Designing a nanobody against a winged helix DNA-binding domain-containing protein

The target is a winged helix DNA-binding domain-containing protein from Micrococcales, possibly one domain of it: MNDDGFDPVIHPLARLRICALLDPVHHEAFATVRGLLGFTDSTLSKHIRVLIDAGYLEPTNAGRSGRRPVTLAMTRAGRESFHRHIEALNQLAGTPKETNP

The starting nanobody, numbered sequentially rather than by an antibody scheme, is: EVQLVESGGGLVQPGGSLRLSCAASGSIFNIFAQAWYRQAPGKGRELVAGINIQGTPVYADSVKGRFTISRDNAKNTLYLQMNSLRPEDTAVYYCAFGIDLSGGIYARLYWGQGTLVTVSS

Co-folded model of the target and the binder:
């Protein structure tokens, strides 16, 4: 239940930033997200697994294509939860409520 | 409110150079990531280059050795020097800043409206 619009999976700053980077693109390379956020491989992998398990990211590339770069993509559910969470954060920060239709 | 404005796009011949700029204005607490993306007609938006919070750059393989990302923290301005341009570099180029807001309580990605780069004879 999103009783106040916050999503506890997305709320931690690391995962919030991951979602922010993935939201506007179809997909992004794991190495790119890691580089833009300054994470280690293990740190990013842990967060990605949490997001995948929540249904917010597509499962990683299947099979033995291990030499191919892993790509990351948000699901529709992930984008919807992320946008709702951002709106809840904006309201907490005291931003004037909706001037948009 | 944060606004990003790109400039420096235009028409250039293959082998030529352009320098893109992206200036951020507004109430900014902390910039944790900065990047240039591009979108060619009929294609998805892709990363070109970025700088993380430690100042370390990252480049797409297709532009390594030809493009250089840099920033001026005093002016909150991001640059992309594009050399040895090719027709496949033709795209709308967007800057994006990851910015912490409200004293670090939350983070958001802001985008510019884009600047067109056309590489054609």
């Amino acid at each position: 239940m999103n009783d106040d619009g916050f999503d506890p999976v997305i709320h931690p700053l690391a995962r919030l930033r991951i979602c922010a980077l993935l939201d506007p693109v179809h997909h992004e390379a794991f190495a790119t997200v890691r580089g833009l956020l300054g994470f280690t491989d293990s740190t990013l992998s842990k967060h990605i697994r949490v997001l995948i398990d929540a249904g917010y990211l597509e499962p990683t590339n299947a099979g033995r294509s291990g030499r191919r770069p892993v790509t990351l993509a948000m699901t529709r559910a992930g984008r919807e939860s992320f946008h709702r969470h951002i709106e809840a954060l904006n309201q907490l920060a005291g931003t004037p409520k909706e001037t948009n239709p | 409110e944060v606004q990003l404005v790109e400039s420096g796009g235009g028409l250039v011949q293959p082998g030529g150079s352009l320098r893109l700029s992206c200036a951020a204005s507004g109430s900014i607490f902390n910039i944790f990531a900065q990047a240039w993306y591009r979108q060619a007609p009929g294609k998805g938006r892709e990363l070109v280059a970025g700088i993380n919070i430690q100042g370390t750059p990252v480049y797409a393989d297709s532009v390594k050795g030809r493009f250089t990302i840099s920033r001026d923290n005093a002016k909150n301005t991001l640059y992309l020097q594009m050399n040895s341009l090719r027709p496949e570099d033709t795209a709308v180029y967007y800057c994006a800043f990851g910015i912490d807001l409200s004293g670090g309580i939350y983070a958001r990605l802001y985008w510019g409206q884009g600047t067109l780069v056309t590489v054609s004879s």

All structures and binding outcomes here are computed predictions, not measurements.

Round 1 makes Asn52Lys in the binder's CDR2 loop and Asp100Leu in its CDR3. Asn52 hydrogen-bonds to the target's Gly35 backbone and rests on Leu36, while Asp100 forms a salt bridge with the target's Arg17. Is predicted binding tightened or loosened? Greatly loosened, with no reliable placement of the binder. Losing these polar anchors is the likely cause, though their effects cannot be separated. The starting design remains the running best.

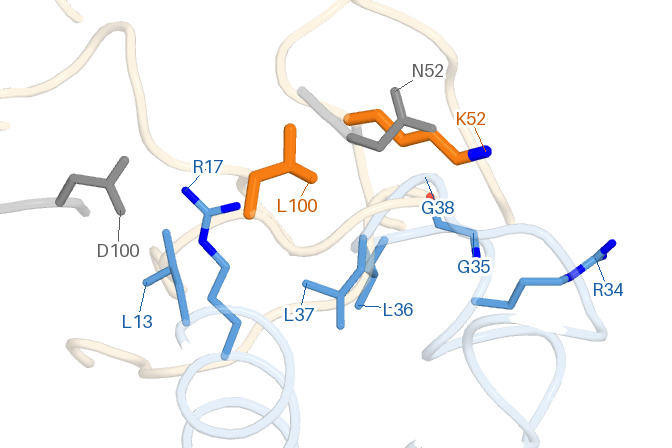
Asn52Lys and Asp100Leu overlaid on the earlier pose near the target's Arg17 and Gly35, with old side chains gray, new ones orange and target residues blue. Each close-up shows one of several predicted models, with close polar atoms joined by dashes; the text follows the consensus of the predictions, so the two can differ.

Round 2 makes Leu101Pro and Ile105Leu at CDR3 positions with no steady hold on the target. Is the variant predicted to bind better or worse? Better, and both substitutions are carried forward. Leu105 grazes the target's His11, Leu16 and Leu89, and the binder's Ala107 gains contact with Leu16. Pro101 makes no lasting contact but may stiffen the loop; neither substitution can be credited alone.

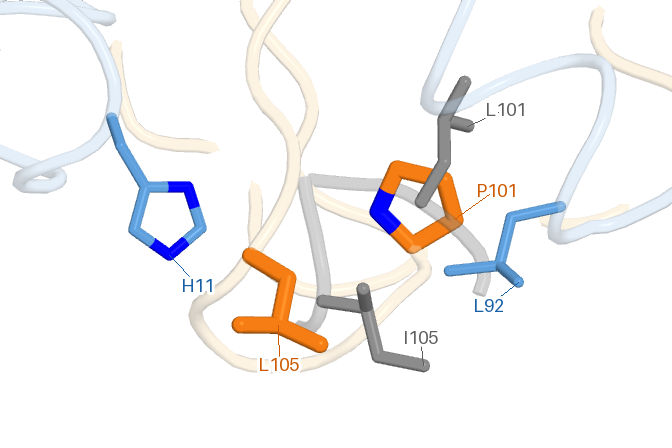
Ile105Leu and Leu101Pro with the target's His11 and Leu92.

Round 3 makes Ala107Pro in CDR3, where alanine lies against the target's Leu16 and Arg17. How is the predicted outcome best described? Impaired binding, so the substitution is dropped. Proline keeps both contacts and adds the target's Leu13, so the contacts do not explain the loss. Its rigid backbone may suit this version of the loop poorly.

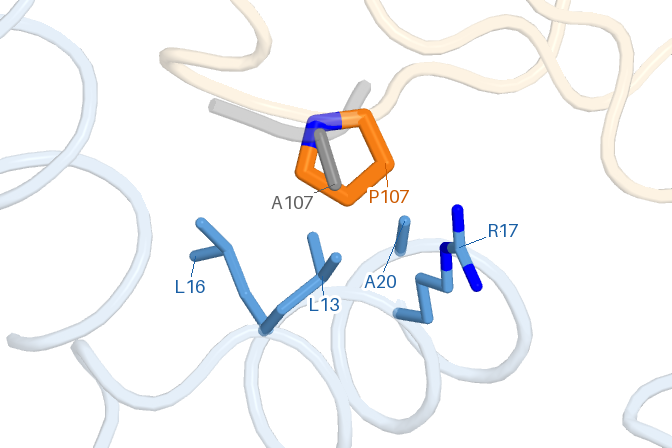
Ala107Pro with the target's Leu13, Leu16 and Arg17.

Round 4 makes Phe32Tyr in CDR1, where phenylalanine sits against the target's Arg17 and Leu37. Is this a stronger or weaker candidate? Much weaker, the prediction suggests, and it is discarded. Tyrosine keeps Arg17 but loses Leu37, probably because its hydroxyl fits badly in a snug, largely nonpolar site.

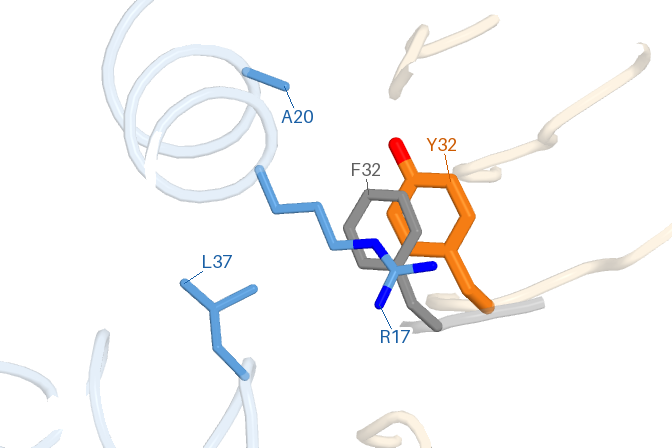
Phe32Tyr with the target's Arg17, Ala20 and Leu37.

Round 5 makes Tyr106Gly, Arg108Gln and Leu109Ile in CDR3. Tyr106 touches the target's Leu89 and hydrogen-bonds to Asn90, Arg108 lies against the like-charged Lys97, and Leu109 covers Ala20, Leu21 and Pro24. Is this a predicted gain, a loss or neutral? Neutral, and the running best stands. Gly106 bonds to Asn90 through its backbone, Gln108 brushes Ala20, Ile86 and Asn90, and Ile109 retains only Ala20. Relief of charge repulsion may offset the lost packing.

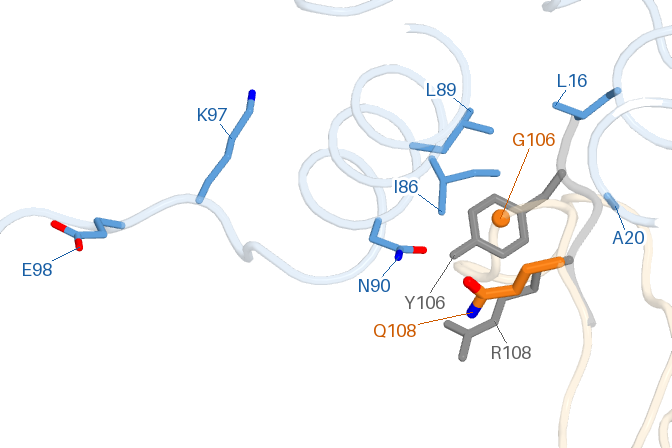
Tyr106Gly and Arg108Gln with the target's Leu89, Asn90 and Lys97.

Round 6 combines Phe32Tyr with Val58Glu in CDR2 and Gly104Tyr in CDR3. Phe32 meets the target's Arg17 and Leu37, Val58 meets Thr32 and Gly35, and Gly104 grazes Leu13. Would this be expected to mature affinity? No, predicted affinity erodes sharply, and nothing is kept. Tyr32 again loses Leu37, Glu58 holds only Gly35, and Tyr104 finds no stable partner. Phe32Tyr was very damaging alone, so little can be concluded about the other two.

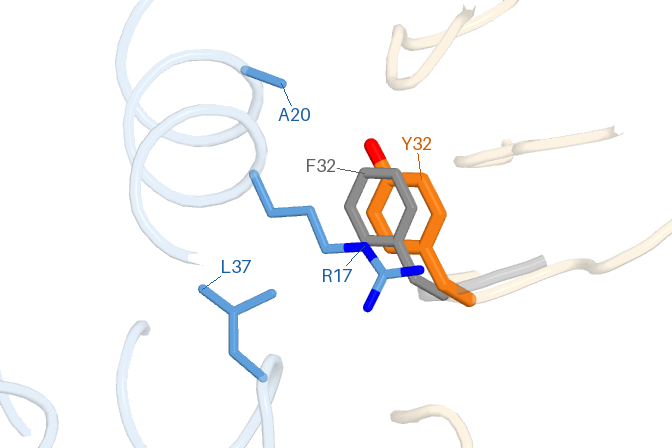
Phe32Tyr with the target's Arg17, Ala20 and Leu37.

Round 7 makes Val58Thr, at the CDR2 valine resting on the target's Thr32 and Gly35. Does modelled binding tighten or loosen? It loosens, and valine stays. Threonine keeps Thr32 but loses Gly35. The two side chains are nearly the same shape, so trading a methyl for a hydroxyl suggests that this spot prefers a nonpolar surface.

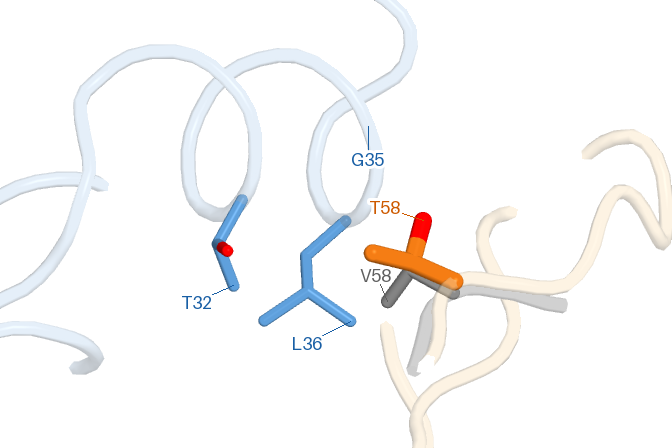
Val58Thr with the target's Thr32, Gly35 and Leu36.

Round 8 makes Phe32Gln, replacing the CDR1 ring that meets the target's Arg17 and Leu37. Is predicted binding better or worse than the running best? Far worse, and the substitution is rejected. No dependable pose emerges. A flexible polar amide presumably cannot stand in for a flat hydrophobic ring.

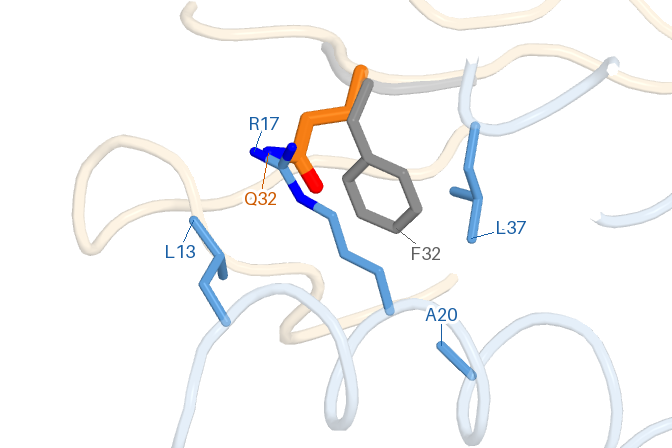
Phe32Gln overlaid on the earlier pose with the target's Arg17, Ala20 and Leu37.

Round 9 makes Gly98His at the base of CDR3, where glycine has no steady target contact. What is the computed outcome? Improved binding, and this becomes the running best. His98 settles against the target's Leu21, the binder's Phe32 gains Ala20 and Leu21, and its framework Arg45 hydrogen-bonds to the Pro24 backbone. Filling a gap beside Leu21 appears to outweigh some losses in CDR3, including Tyr106's hydrogen bond to the target's Asn90.

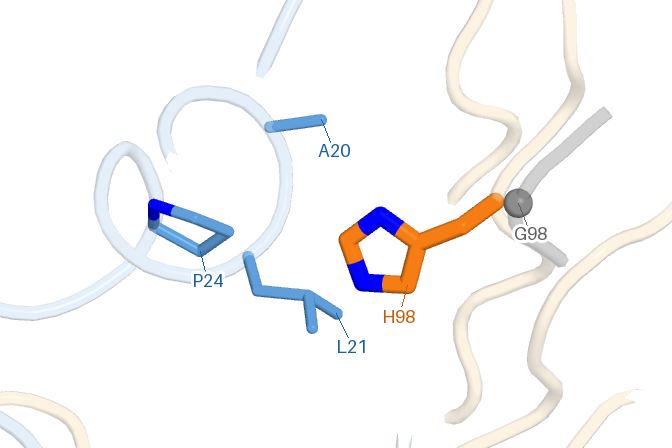
Gly98His with the target's Ala20, Leu21 and Pro24.

Round 10 makes Pro101Glu and Leu109Arg in CDR3. Pro101 now rests on the target's Leu16, while Leu109 touches Pro24 and makes a backbone hydrogen bond to the target's Glu98. Is the candidate stronger or weaker? Far weaker, as modelled, so both are dropped. Arg109 forms a salt bridge with the target's Asp23 and bonds to the Ala20 backbone, but Glu101 loses Leu16 and the binder's Phe32 loses Ala20. The new polar contacts may not repay the cost of bringing charges to a greasy surface.

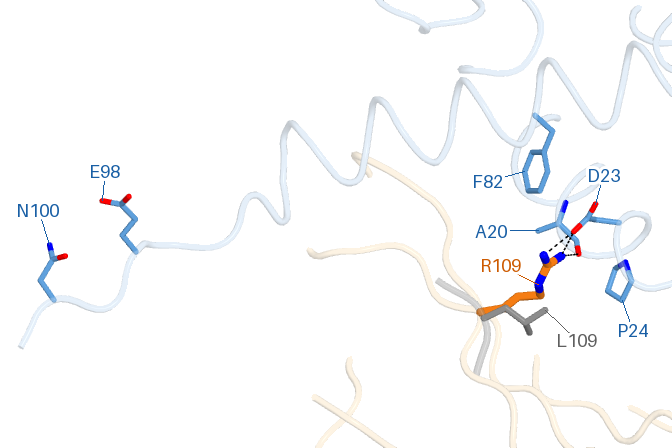
Leu109Arg with the target's Ala20, Asp23 and Pro24.

Round 11 makes Pro101Arg, Tyr106Ile and Leu109Ala in CDR3. Pro101 touches the target's Leu16, Tyr106 spans Leu89, Asn90, Ala93 and Thr95, and Leu109 meets Pro24 and Glu98. Gain, loss or neutral for predicted binding? Neutral, leaving the running best unchanged. Ile106 keeps Leu89 and Asn90, while Arg101 and Ala109 have no firm contacts. These positions seem forgiving, and lost packing at 101 and 109 is unlikely to explain round 10 by itself.

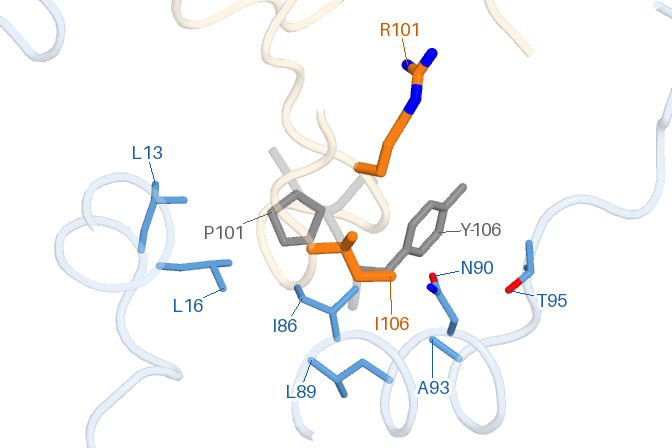
Tyr106Ile and Pro101Arg with the target's Leu16, Leu89 and Asn90.

Round 12 makes Phe32Ser, Val58Trp and Arg108Tyr, one in each CDR. Phe32 now contacts the target's Arg17, Ala20, Leu21 and Leu37, Val58 contacts Thr32, Gly35 and Leu36, and Arg108 skims Thr95, Pro96 and Glu98. Does predicted affinity mature? No, it falls steeply, and the variant is abandoned. The binder finds no convincing position. Earlier rounds make removal of Phe32 the chief suspect, though bulky Trp58 could also crowd its site.

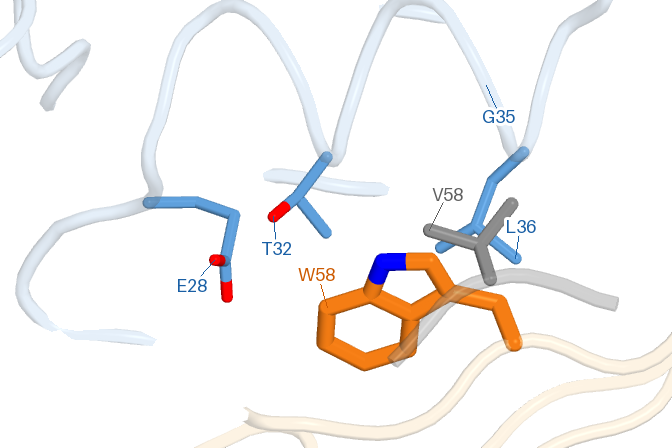
Val58Trp with the target's Thr32, Gly35 and Leu36.

Round 13 makes His98Val, at the CDR3 histidine lying against the target's Leu21. Is binding predicted to tighten or loosen? It loosens greatly, so histidine stays. Valine still touches Leu21, but the pose shifts, and the binder's Phe32, Arg45 and Tyr106 lose the target's Ala20, Pro24 and Asn90 respectively. Histidine's particular shape probably helps seat the whole binder.

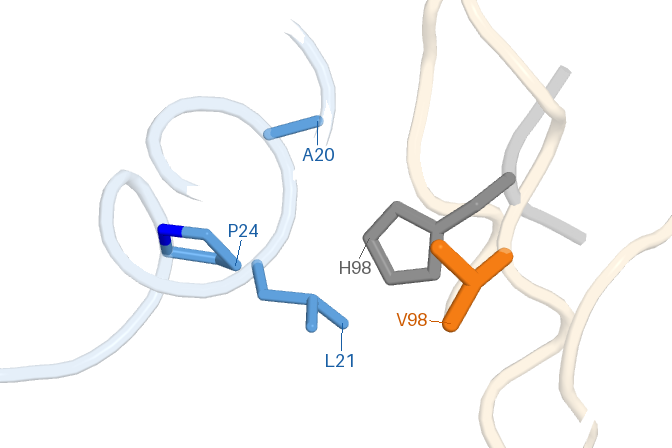
His98Val with the target's Ala20, Leu21 and Pro24.

Round 14 makes Phe29Ser and Ala33Val in CDR1, with Ala107Pro in CDR3. Phe29 has no steady contact, Ala33 grazes the target's Leu21, and Ala107 skims Leu16, Ile86 and Glu98. Is predicted binding better or worse? Better, and all three join the running best. Val33 nestles against the target's Leu21 and Leu36, Pro107 meets Ile86 and Leu89, and Ser29 stays clear. Added hydrophobic packing is a plausible cause. Proline has different neighbours than in round 3, so it may now help, or its companions may simply cover its cost.

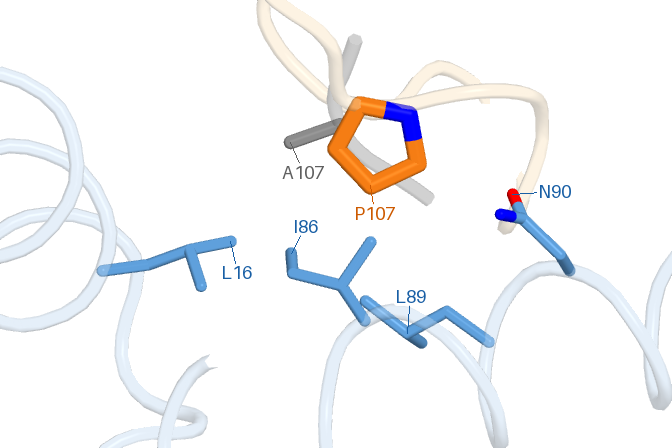
Ala107Pro with the target's Ile86, Leu89 and Asn90.

Round 15 makes Tyr106Phe in CDR3, where tyrosine rests on the target's Asn90. How does the predicted outcome read? Essentially unchanged binding, and tyrosine is retained. Phenylalanine touches Leu89 and Ala93 as well as Asn90, without evident benefit. The hydroxyl appears dispensable here.

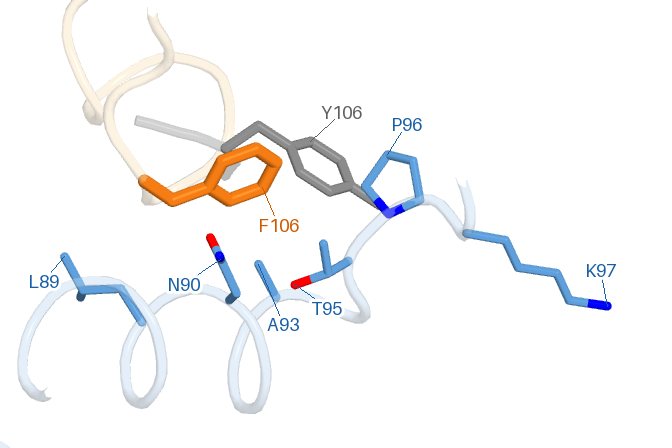
Tyr106Phe with the target's Leu89, Asn90 and Ala93.

Round 16 makes Asn52Val in CDR2 and His98Tyr in CDR3. Asn52 bonds to the target's Gly35 backbone and touches Leu36, and His98 lies against Leu21. Is this a stronger or weaker candidate? Much weaker by prediction, and neither is kept. Val52 retains Leu36 but cannot make the hydrogen bond, while Tyr98 contacts Ala20 instead of Leu21. The binder's Phe32 and Val33 also lose Leu21, and Arg45 loses Pro24. Either substitution could be responsible.

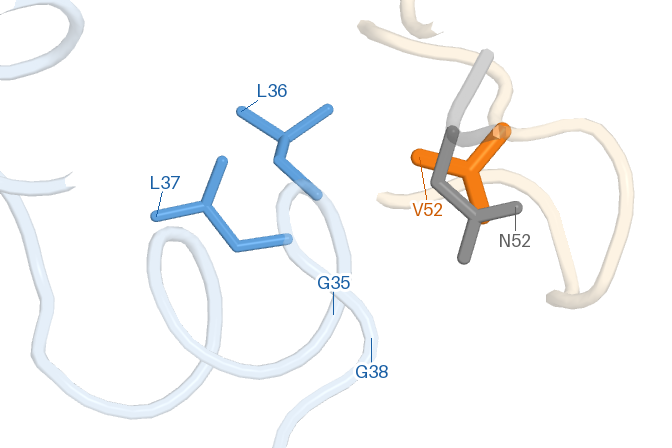
Asn52Val with the target's Gly35, Leu36 and Leu37.

Round 17 makes Tyr59Leu in CDR2 and Pro107Tyr in CDR3. Tyr59 brushes the target's Thr32, and Pro107 sits on Ile86 and Leu89. Is the modelled result a gain, a loss or neutral? Neutral, so the running best stands. Leu59 has no persistent contact, while Tyr107 reaches the target's Ala20, Phe82 and Ile86 and makes a backbone hydrogen bond to Asn90. This region seems to accommodate quite different rings.

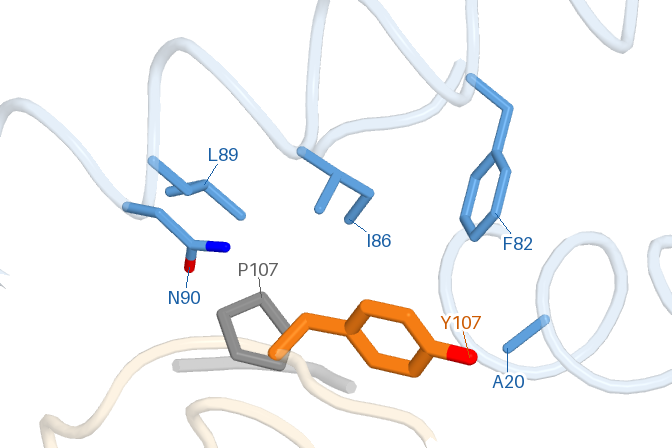
Pro107Tyr with the target's Ala20, Phe82, Ile86 and Asn90.

The overall best comes from round 14 and carries Phe29Ser, Ala33Val, Gly98His, Leu101Pro, Ile105Leu and Ala107Pro. It is predicted to bind far better than the start, with a confidently modelled interface. Its sequence is: EVQLVESGGGLVQPGGSLRLSCAASGSISNIFVQAWYRQAPGKGRELVAGINIQGTPVYADSVKGRFTISRDNAKNTLYLQMNSLRPEDTAVYYCAFHIDPSGGLYPRLYWGQGTLVTVSS

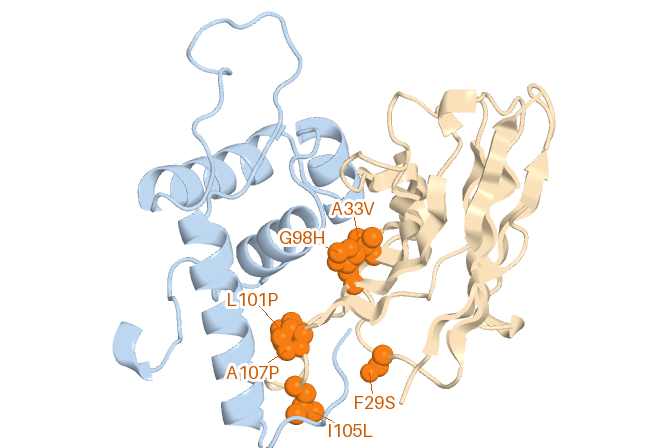
The final complex, with the target pale blue, the binder pale orange and side chains that differ from the start as orange spheres.

The predictions favor a binder that closely covers the target's helical hydrophobic patch of Leu21, Leu36 and Leu37. On the binder, that means phenylalanine at 32, histidine at 98 and a compact nonpolar residue such as valine at 58, the preferences supported by single substitutions. Valine at 33 adds to this packing, though it was never tested alone. The predictions also favor keeping Asn52 for the target's Gly35 backbone and Asp100 for its Arg17, although both were changed only in combinations. The binder's framework residues Tyr37, Arg45 and Trp111 gather around the target's Pro24.

Binder positions 101 and 106 to 109 appear more tolerant, with proline at 107 depending on context. The changes to avoid are polar replacements at 32 or 58, even a single added hydroxyl, valine at 98, and Glu101 paired with Arg109. On this target, extra contacts alone are a poor guide to predicted binding, and preserving the fit around its Leu21 and Leu37 seems to matter more.